Mutations in a minibinder against a cyclic nucleotide-binding domain

The target was a cyclic nucleotide-binding domain-containing protein from Epsilonproteobacteria. Its site comprised a long, largely hydrophobic helical surface near the C-terminus and an adjoining pocket formed by strands, loops and a short helix. The binder had 93 residues and two helices. All structures and binding outcomes here were computed, and none was measured.

Target sequence: MKNPLFEGLNEEEEQSFLSIFTKKEISKGQAIKKEGEHLKKGFLLESGELLVKKHSSDGEMEVATISDSSVFFSLTCLVDRSNSLTTVEAKKDSVILEVSQKDFFAFCQKNPEIGVKVLKNATLLLAKFLRNSDEKIVQMYKTLEEVL

Starting binder: DEEFDEDDEDEEEEFEEILEDLKDFFESIEEFIKKQEKLIKKYAKQIKQIKKKLKKSKGSNSKSGKKLRKKLKKLIKQLKEIIQMKNLAKALL

Co-folded model of the target and the binder:
């Protein structure tokens, strides 16, 4: 299946974009980023599986999993210098691609057509996740109406 | 090289405009996540109320009680899924 992040890009454009990333091998349990950390980086999952951790206001650990290589994550840390909202660590031995803010901006400024397409595709993927979340909320509301 | 400089300036201005639009989009997503967090808190309270009702009735073995327990299990599963999706959205963001 073709990676949706690269929709509208040819192979040369895709390889050009990926060339600015650094490949890193991450052992099971090793953190990629920690909640509250100030980062200037973005990430792609090449292989493996990542665990997302977040402490709730009640102190419980909430977890989720990233296993899809189409996910370009930590976008606000990459473009807007925000603190990381979650902890992300390897759930099993994994390979990630990492890009600095400096290298990302330099590439996109020199290749704005590629940068625009990649960012558009990333926001569409994020919008798809949010739409799916809305559908789940509607289903829960319907179940609550049956009880209440 | 002067022509290159002019082309580079136009491309930089276009990218900067798109970057500003993206930042506005991220702010909208943050607001959406805050609304989800409020709904999660509201639904968690309603689930607590349903649990109390089930305990108080002592009719958990009745046909009514069995139906309520089944729906409660479904609600808990649905709430967990919504929390997971919210935290995935935070990770992407």
């Amino acid at each position: 299946m073709k990676n949706p992040l690269f929709e509208g890009l040819n192979e040369e454009e895709e390889q050009s974009f990926l060339s600015i990333f650094t490949k890193k091998e991450i052992s099971k349990g090793q953190a990629i980023k920690k909640e509250g950390e100030h980062l200037k980086k973005g990430f792609l999952l090449e292989s493996g599986e990542l665990l997302v951790k977040k402490h709730s206001s009640d102190g419980e650990m909430e977890v989720a999993t990233i296993s899809d290589s189409s996910v370009f994550f930590s976008l606000t840390c990459l473009v807007d210098r925000s603190n990381s909202l979650t902890t992300v660590e390897a759930k099993k031995d994994s390979v990630i691609l990492e890009v600095s803010q400096k290298d990302f901006f330099a590439f996109c400024q020199k290749n704005p057509e590629i940068g625009v397409k990649v960012l558009k595709n990333a926001t569409l993927l994020l919008a798809k996740f949010l739409r799916n979340s809305d559908e789940k909320i509607v289903q829960m509301y319907k179940t609550l109406e049956e009880v209440l | 090289d002067e022509e290159f400089d002019e082309d580079d300036e136009d491309e930089e201005e276009e990218f900067e405009e798109i970057l500003e639009d993206l930042k506005d989009f991220f702010e909208s997503i943050e607001e959406f996540i805050k609304k989800q967090e409020k709904l999660i808190k509201k639904y968690a309270k309603q689930i607590k109320q349903i649990k109390k009702k089930l305990k108080k009735s002592k009719g958990s073995n009745s046909k009514s009680g069995k139906k309520l327990r089944k729906k409660l299990k479904k609600l808990i599963k649905q709430l967990k899924e919504i929390i997971q999706m919210k935290n995935l959205a935070k990770a992407l963001l």

1. The variant with I18→L, L22→I, L92→Y and L93→Q had a predicted affinity far below that of the starting design. Binder I18 and L22 had touched target V116 and L119, while L92 and L93 had anchored the binder's tip through packing and backbone hydrogen bonds along target S74–T76. Bulkier or more polar residues may have disrupted that anchor, but no reliable pose emerged and no single mutation could be blamed.

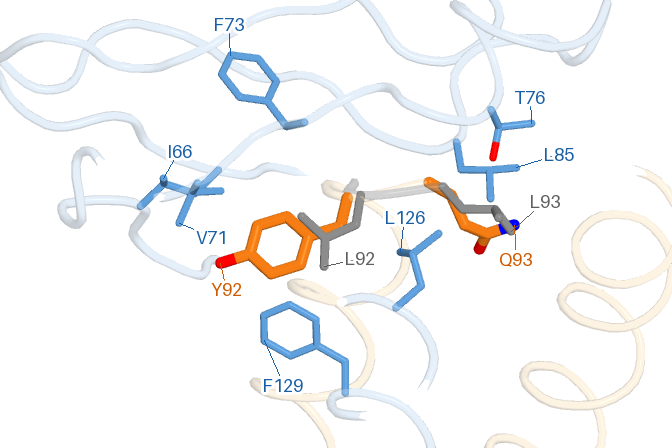
L92→Y and L93→Q near target V71, F73, T76 and L126, with old side chains in gray, new ones in orange and target residues in blue. The close-ups each come from a single predicted structure, whose polar contacts are dashed; some don't hold up in repeat predictions, and the text doesn't count them.

2. K86→L boosted predicted binding and was carried forward. In helix 2, the lysine had formed a salt bridge with target E62, whereas the leucine only grazed target S133. Elsewhere, binder Q36 gained a hydrogen bond to target D134, and binder I40 and M85 met target I137 and F129. The benefit may have come from better seating against the target helix.

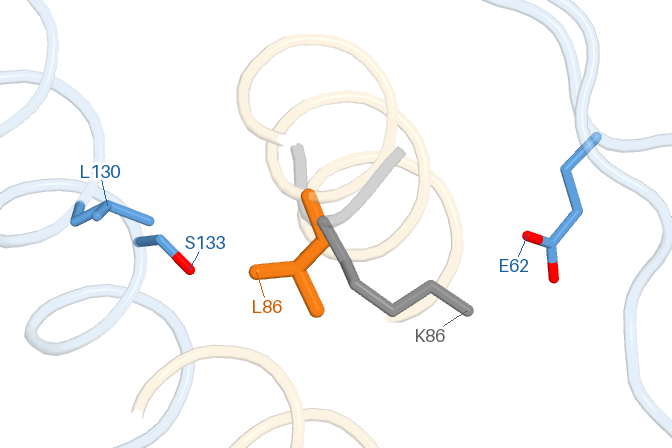
K86→L with target E62, L130 and S133.

3. With Q36→V, the modelled complex seemed more loosely bound than the best design so far. Valine kept this helix 1 position's contact with target I137 but could not make the glutamine's hydrogen bonds to target S133 and D134. This polar patch in an otherwise greasy surface probably needed a polar partner.

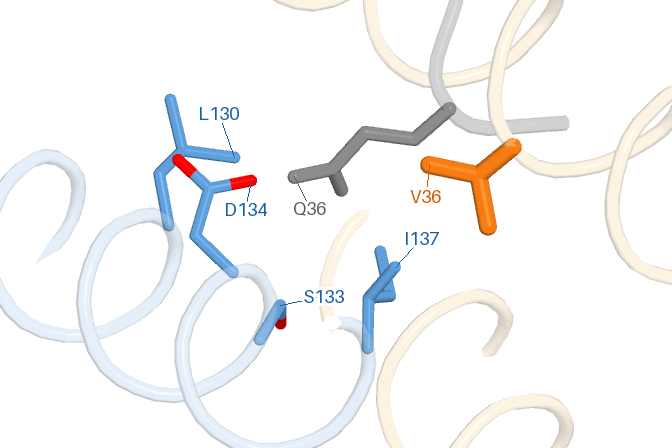
Q36→V with target S133, D134 and I137.

4. Grafting E16→S, Q36→L, L68→M and I82→F onto the best design so far greatly loosened its predicted grip. Binder E16 had made no persistent contact, L68 had touched target V147, and I82 had rested against target K136, I137 and M140. Leucine could not supply the hydrogen bonds of Q36, and phenylalanine may have crowded position 82, but without a dependable pose neither explanation could be checked.

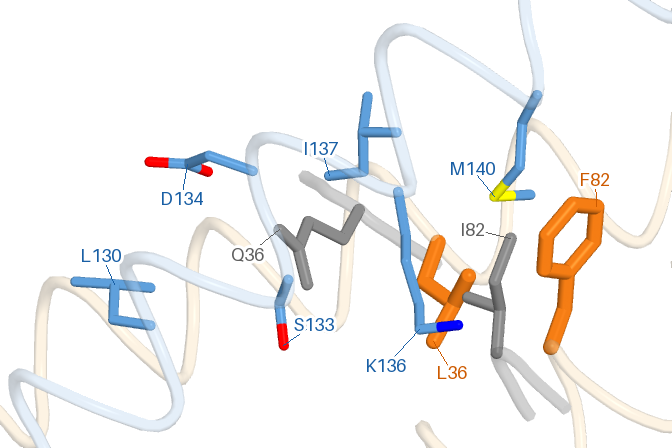
Q36→L and I82→F with target S133, D134, I137 and M140.

5. For F25→M, L68→M, L86→A and K90→Q, the prediction was much worse binding. Both methionines kept their predecessors' partners, target T123 and V147, and glutamine replaced a like-charge approach to target K54 with a hydrogen bond. Alanine made no lasting contact, and the hydrogen bond from binder Q36 to target D134 disappeared. These modest changes did not account for so large a decline.

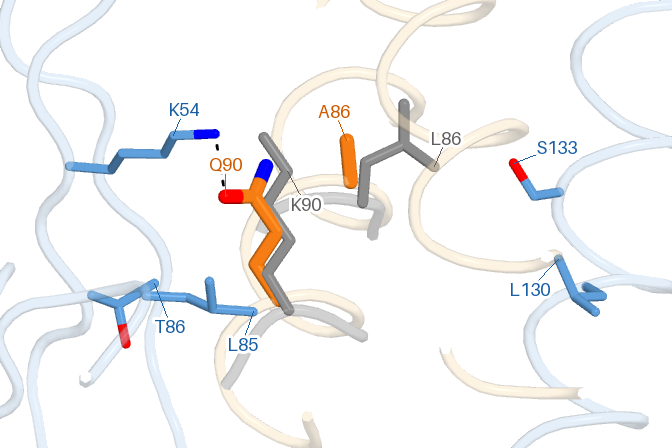
K90→Q and L86→A with target K54, L85 and S133.

6. Once E12→S, I18→V, I47→R and Q78→G were made, the binder was expected to hold the target far more loosely, and it could not be placed with confidence. The first three positions had only brushed target Q109, V116 and L144, while binder Q78 had lain against target M140. A flexible glycine within helix 2, or a charge beside target L144, could have been responsible.

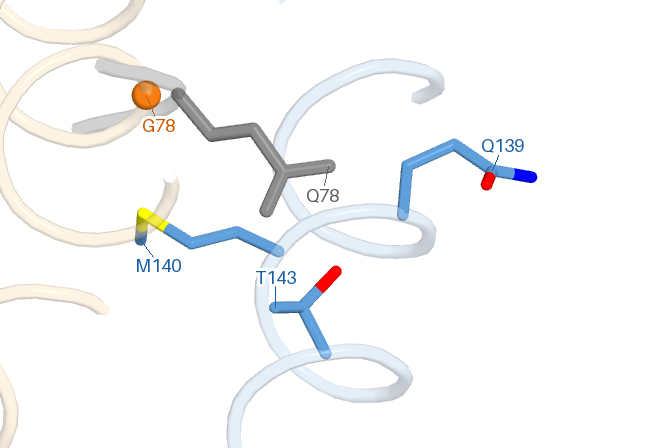
Q78→G with target Q139, M140 and T143.

7. The L92→I variant's computed affinity rose above that of the best design so far, and the mutation was retained. At the binder's tip, isoleucine preserved the packing against target V71 and L126 and the backbone hydrogen bonds to target S74 and L75, but lost contact with target F73. Binder K41 also gained a hydrogen bond to target S57. The branched side chain may have fitted the pocket better, although the contacts did not show why.

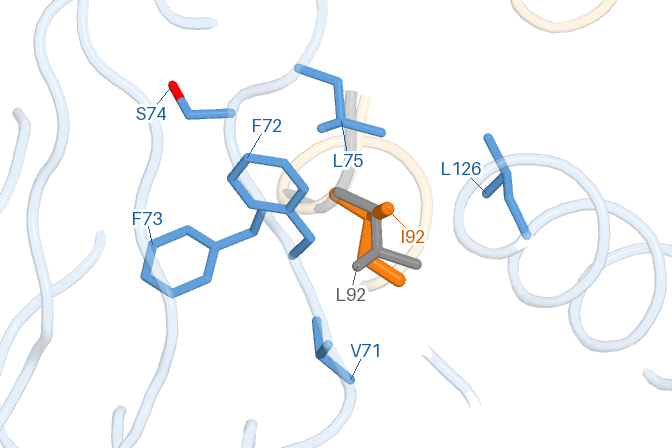
L92→I with target V71, F73, S74, L75 and L126.

8. L75→F, in the binder's second helix, sharply reduced predicted binding. Leucine had nestled among target M140, T143 and L144, whereas phenylalanine reached only M140. Binder I83 and N87 also lost contact with target E62 and K54, suggesting that the ring was too bulky and shifted the helix.

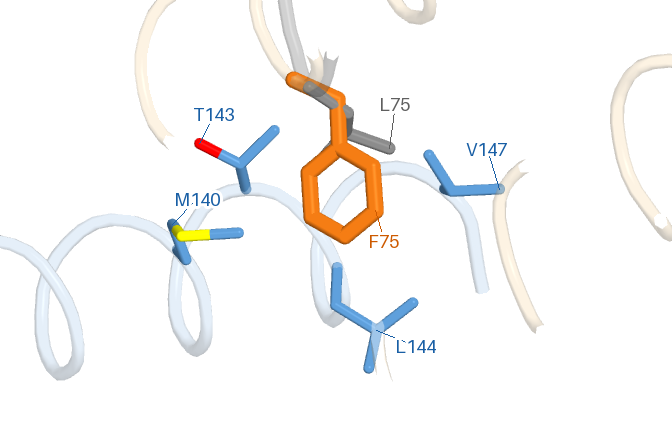
Binder L75→F with target M140, T143 and L144.

9. With F26→L, the complex was modelled as less tightly bound than the best design so far. From helix 1, the phenylalanine had spanned target L75, T76 and V79, but leucine touched only L75. Binder Q36 also lost its hydrogen bonds. Here the smaller side chain probably left a hydrophobic hollow underfilled.

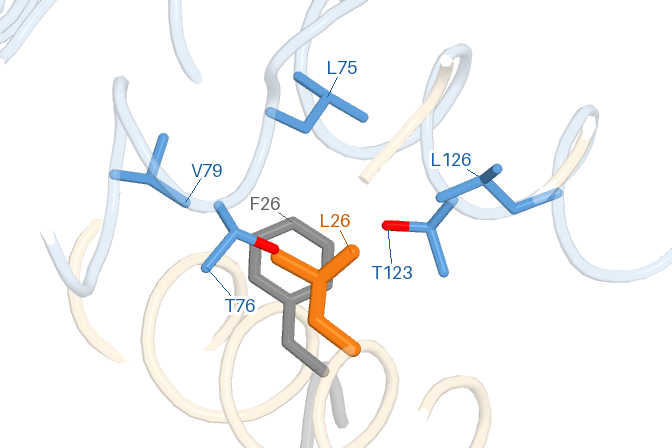
F26→L with target L75, T76 and V79.

10. Introducing M85→H, L88→N, A89→Q and A91→E severely weakened the predicted grip, leaving no trustworthy pose. Binder M85 had lain along target N132, S133 and K136, L88 against target I66 and F129, A89 near target L126 and L130, and A91 against target V52. Burying polar groups in this close-fitting region was probably costly, though the mutations were not tested separately.

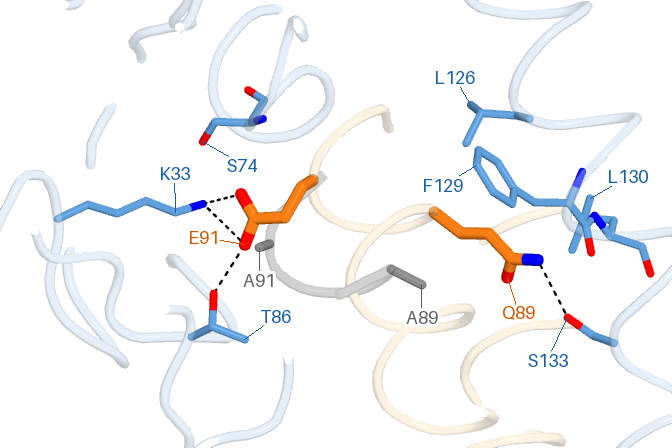
A91→E and A89→Q with target K33, S74, L126 and L130.

11. For K23→R, the prediction was essentially no change, and lysine was kept. Arginine maintained this helix 1 position's contact with target D80, adding a salt bridge to it and a hydrogen bond to the backbone of target V79. Competition from water may have limited the value of these polar bonds.

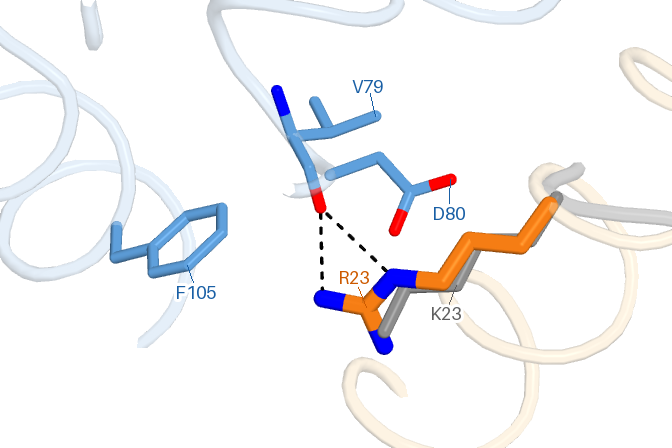
K23→R with target V79 and D80.

12. After F4→Y, the binder was expected to grip about as tightly as the best design so far, and the mutation was not adopted. Neither residue, in the binder's N-terminal loop, made sustained contact with the target, so the added hydroxyl presumably had nothing to engage.

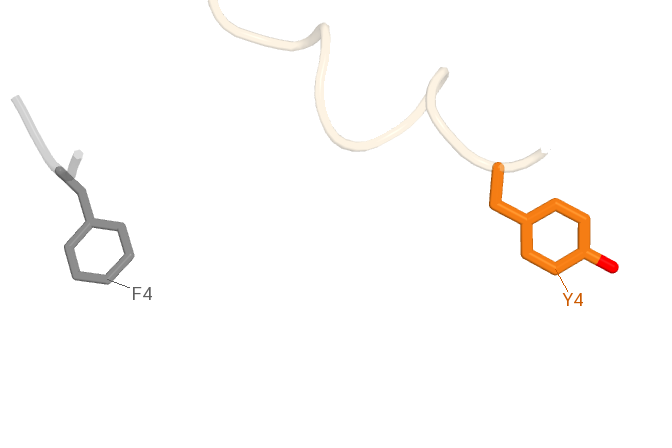
F4→Y, with the old binder laid onto the new pose and no target residue close enough to be drawn.

13. The variant with E3→D, K71→V, I82→T and M85→F had a predicted affinity above that of the best design so far, and all four were carried forward. Binder position 3 stayed clear of the target, and valine kept the contact with target V147 while giving up a salt bridge to target E146. Threonine traded contacts with target K136 and M140 for packing and a backbone hydrogen bond at target S133, while still touching I137. Phenylalanine left target K136 and reached target F129. Aromatic packing beside a smaller neighbour may have helped, but no mutation could be credited alone.

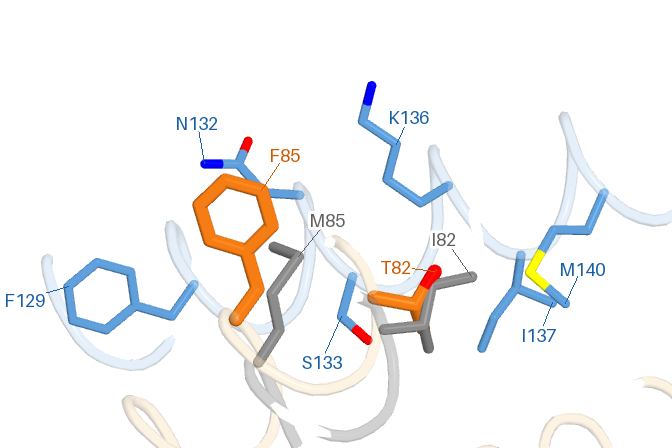
M85→F and I82→T with target F129, S133, K136 and I137.

14. Q84→S left predicted binding much as it was and was not retained. Both side chains in helix 2 merely skimmed target V63 and A64, consistent with a peripheral position where length mattered little.

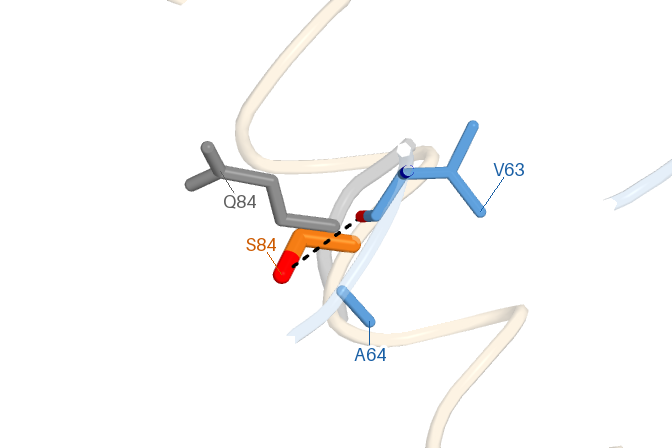
Q84→S with target V63 and A64.

15. With I29→G, the modelled complex seemed about as tightly bound as the best design so far, and isoleucine was kept. It had packed against target L126 and L130, whereas glycine scarcely reached L130. Binder F25 and L93 newly contacted target L126, and binder L22 met target T123, perhaps compensating for the missing side chain.

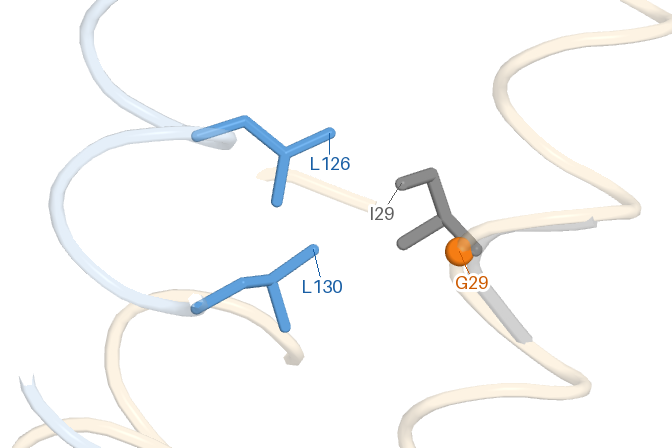
I29→G with target L126 and L130.

The best design overall came from step 13 and carried E3→D, K71→V, I82→T, M85→F, K86→L and L92→I. It was predicted to bind far better than the starting design, with a confidently modelled interface.

Final binder: DEDFDEDDEDEEEEFEEILEDLKDFFESIEEFIKKQEKLIKKYAKQIKQIKKKLKKSKGSNSKSGKKLRKVLKKLIKQLKETIQFLNLAKAIL

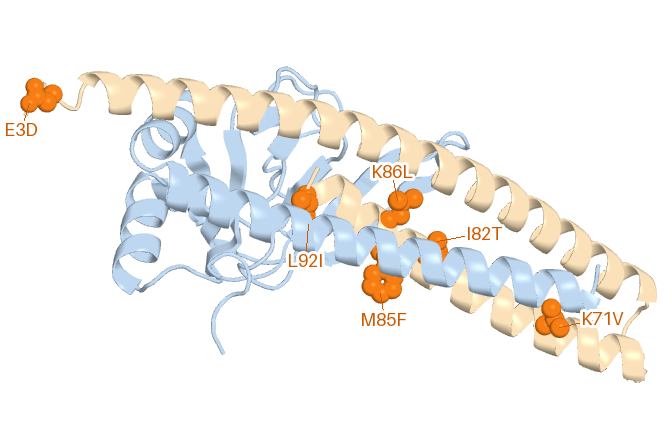
The final complex, with the target in pale blue, the binder in pale orange and side chains that differ from the start as orange spheres.

The predictions favored a mostly hydrophobic interface with side chains matched in size to their sites. In the binder, this meant a large aromatic at 26 against target L75, T76 and V79, leucine at 75 among target M140, T143 and L144, and a hydrogen-bonding glutamine at 36 facing target S133. At the tip, they favored isoleucine at 92, in a segment whose backbone bonded to target S74–T76. Leucine was preferred to lysine at binder position 86, and V71, T82 and F85 were supported only as part of a group. Binder positions 4, 23, 29 and 84 tolerated the replacements tried, and salt bridges were not a reliable route to better predicted binding. The models argued against shrinking binder F26, enlarging binder L75 or making Q36 nonpolar and, less directly, against polar replacements among the hydrophobic residues at the binder's tip.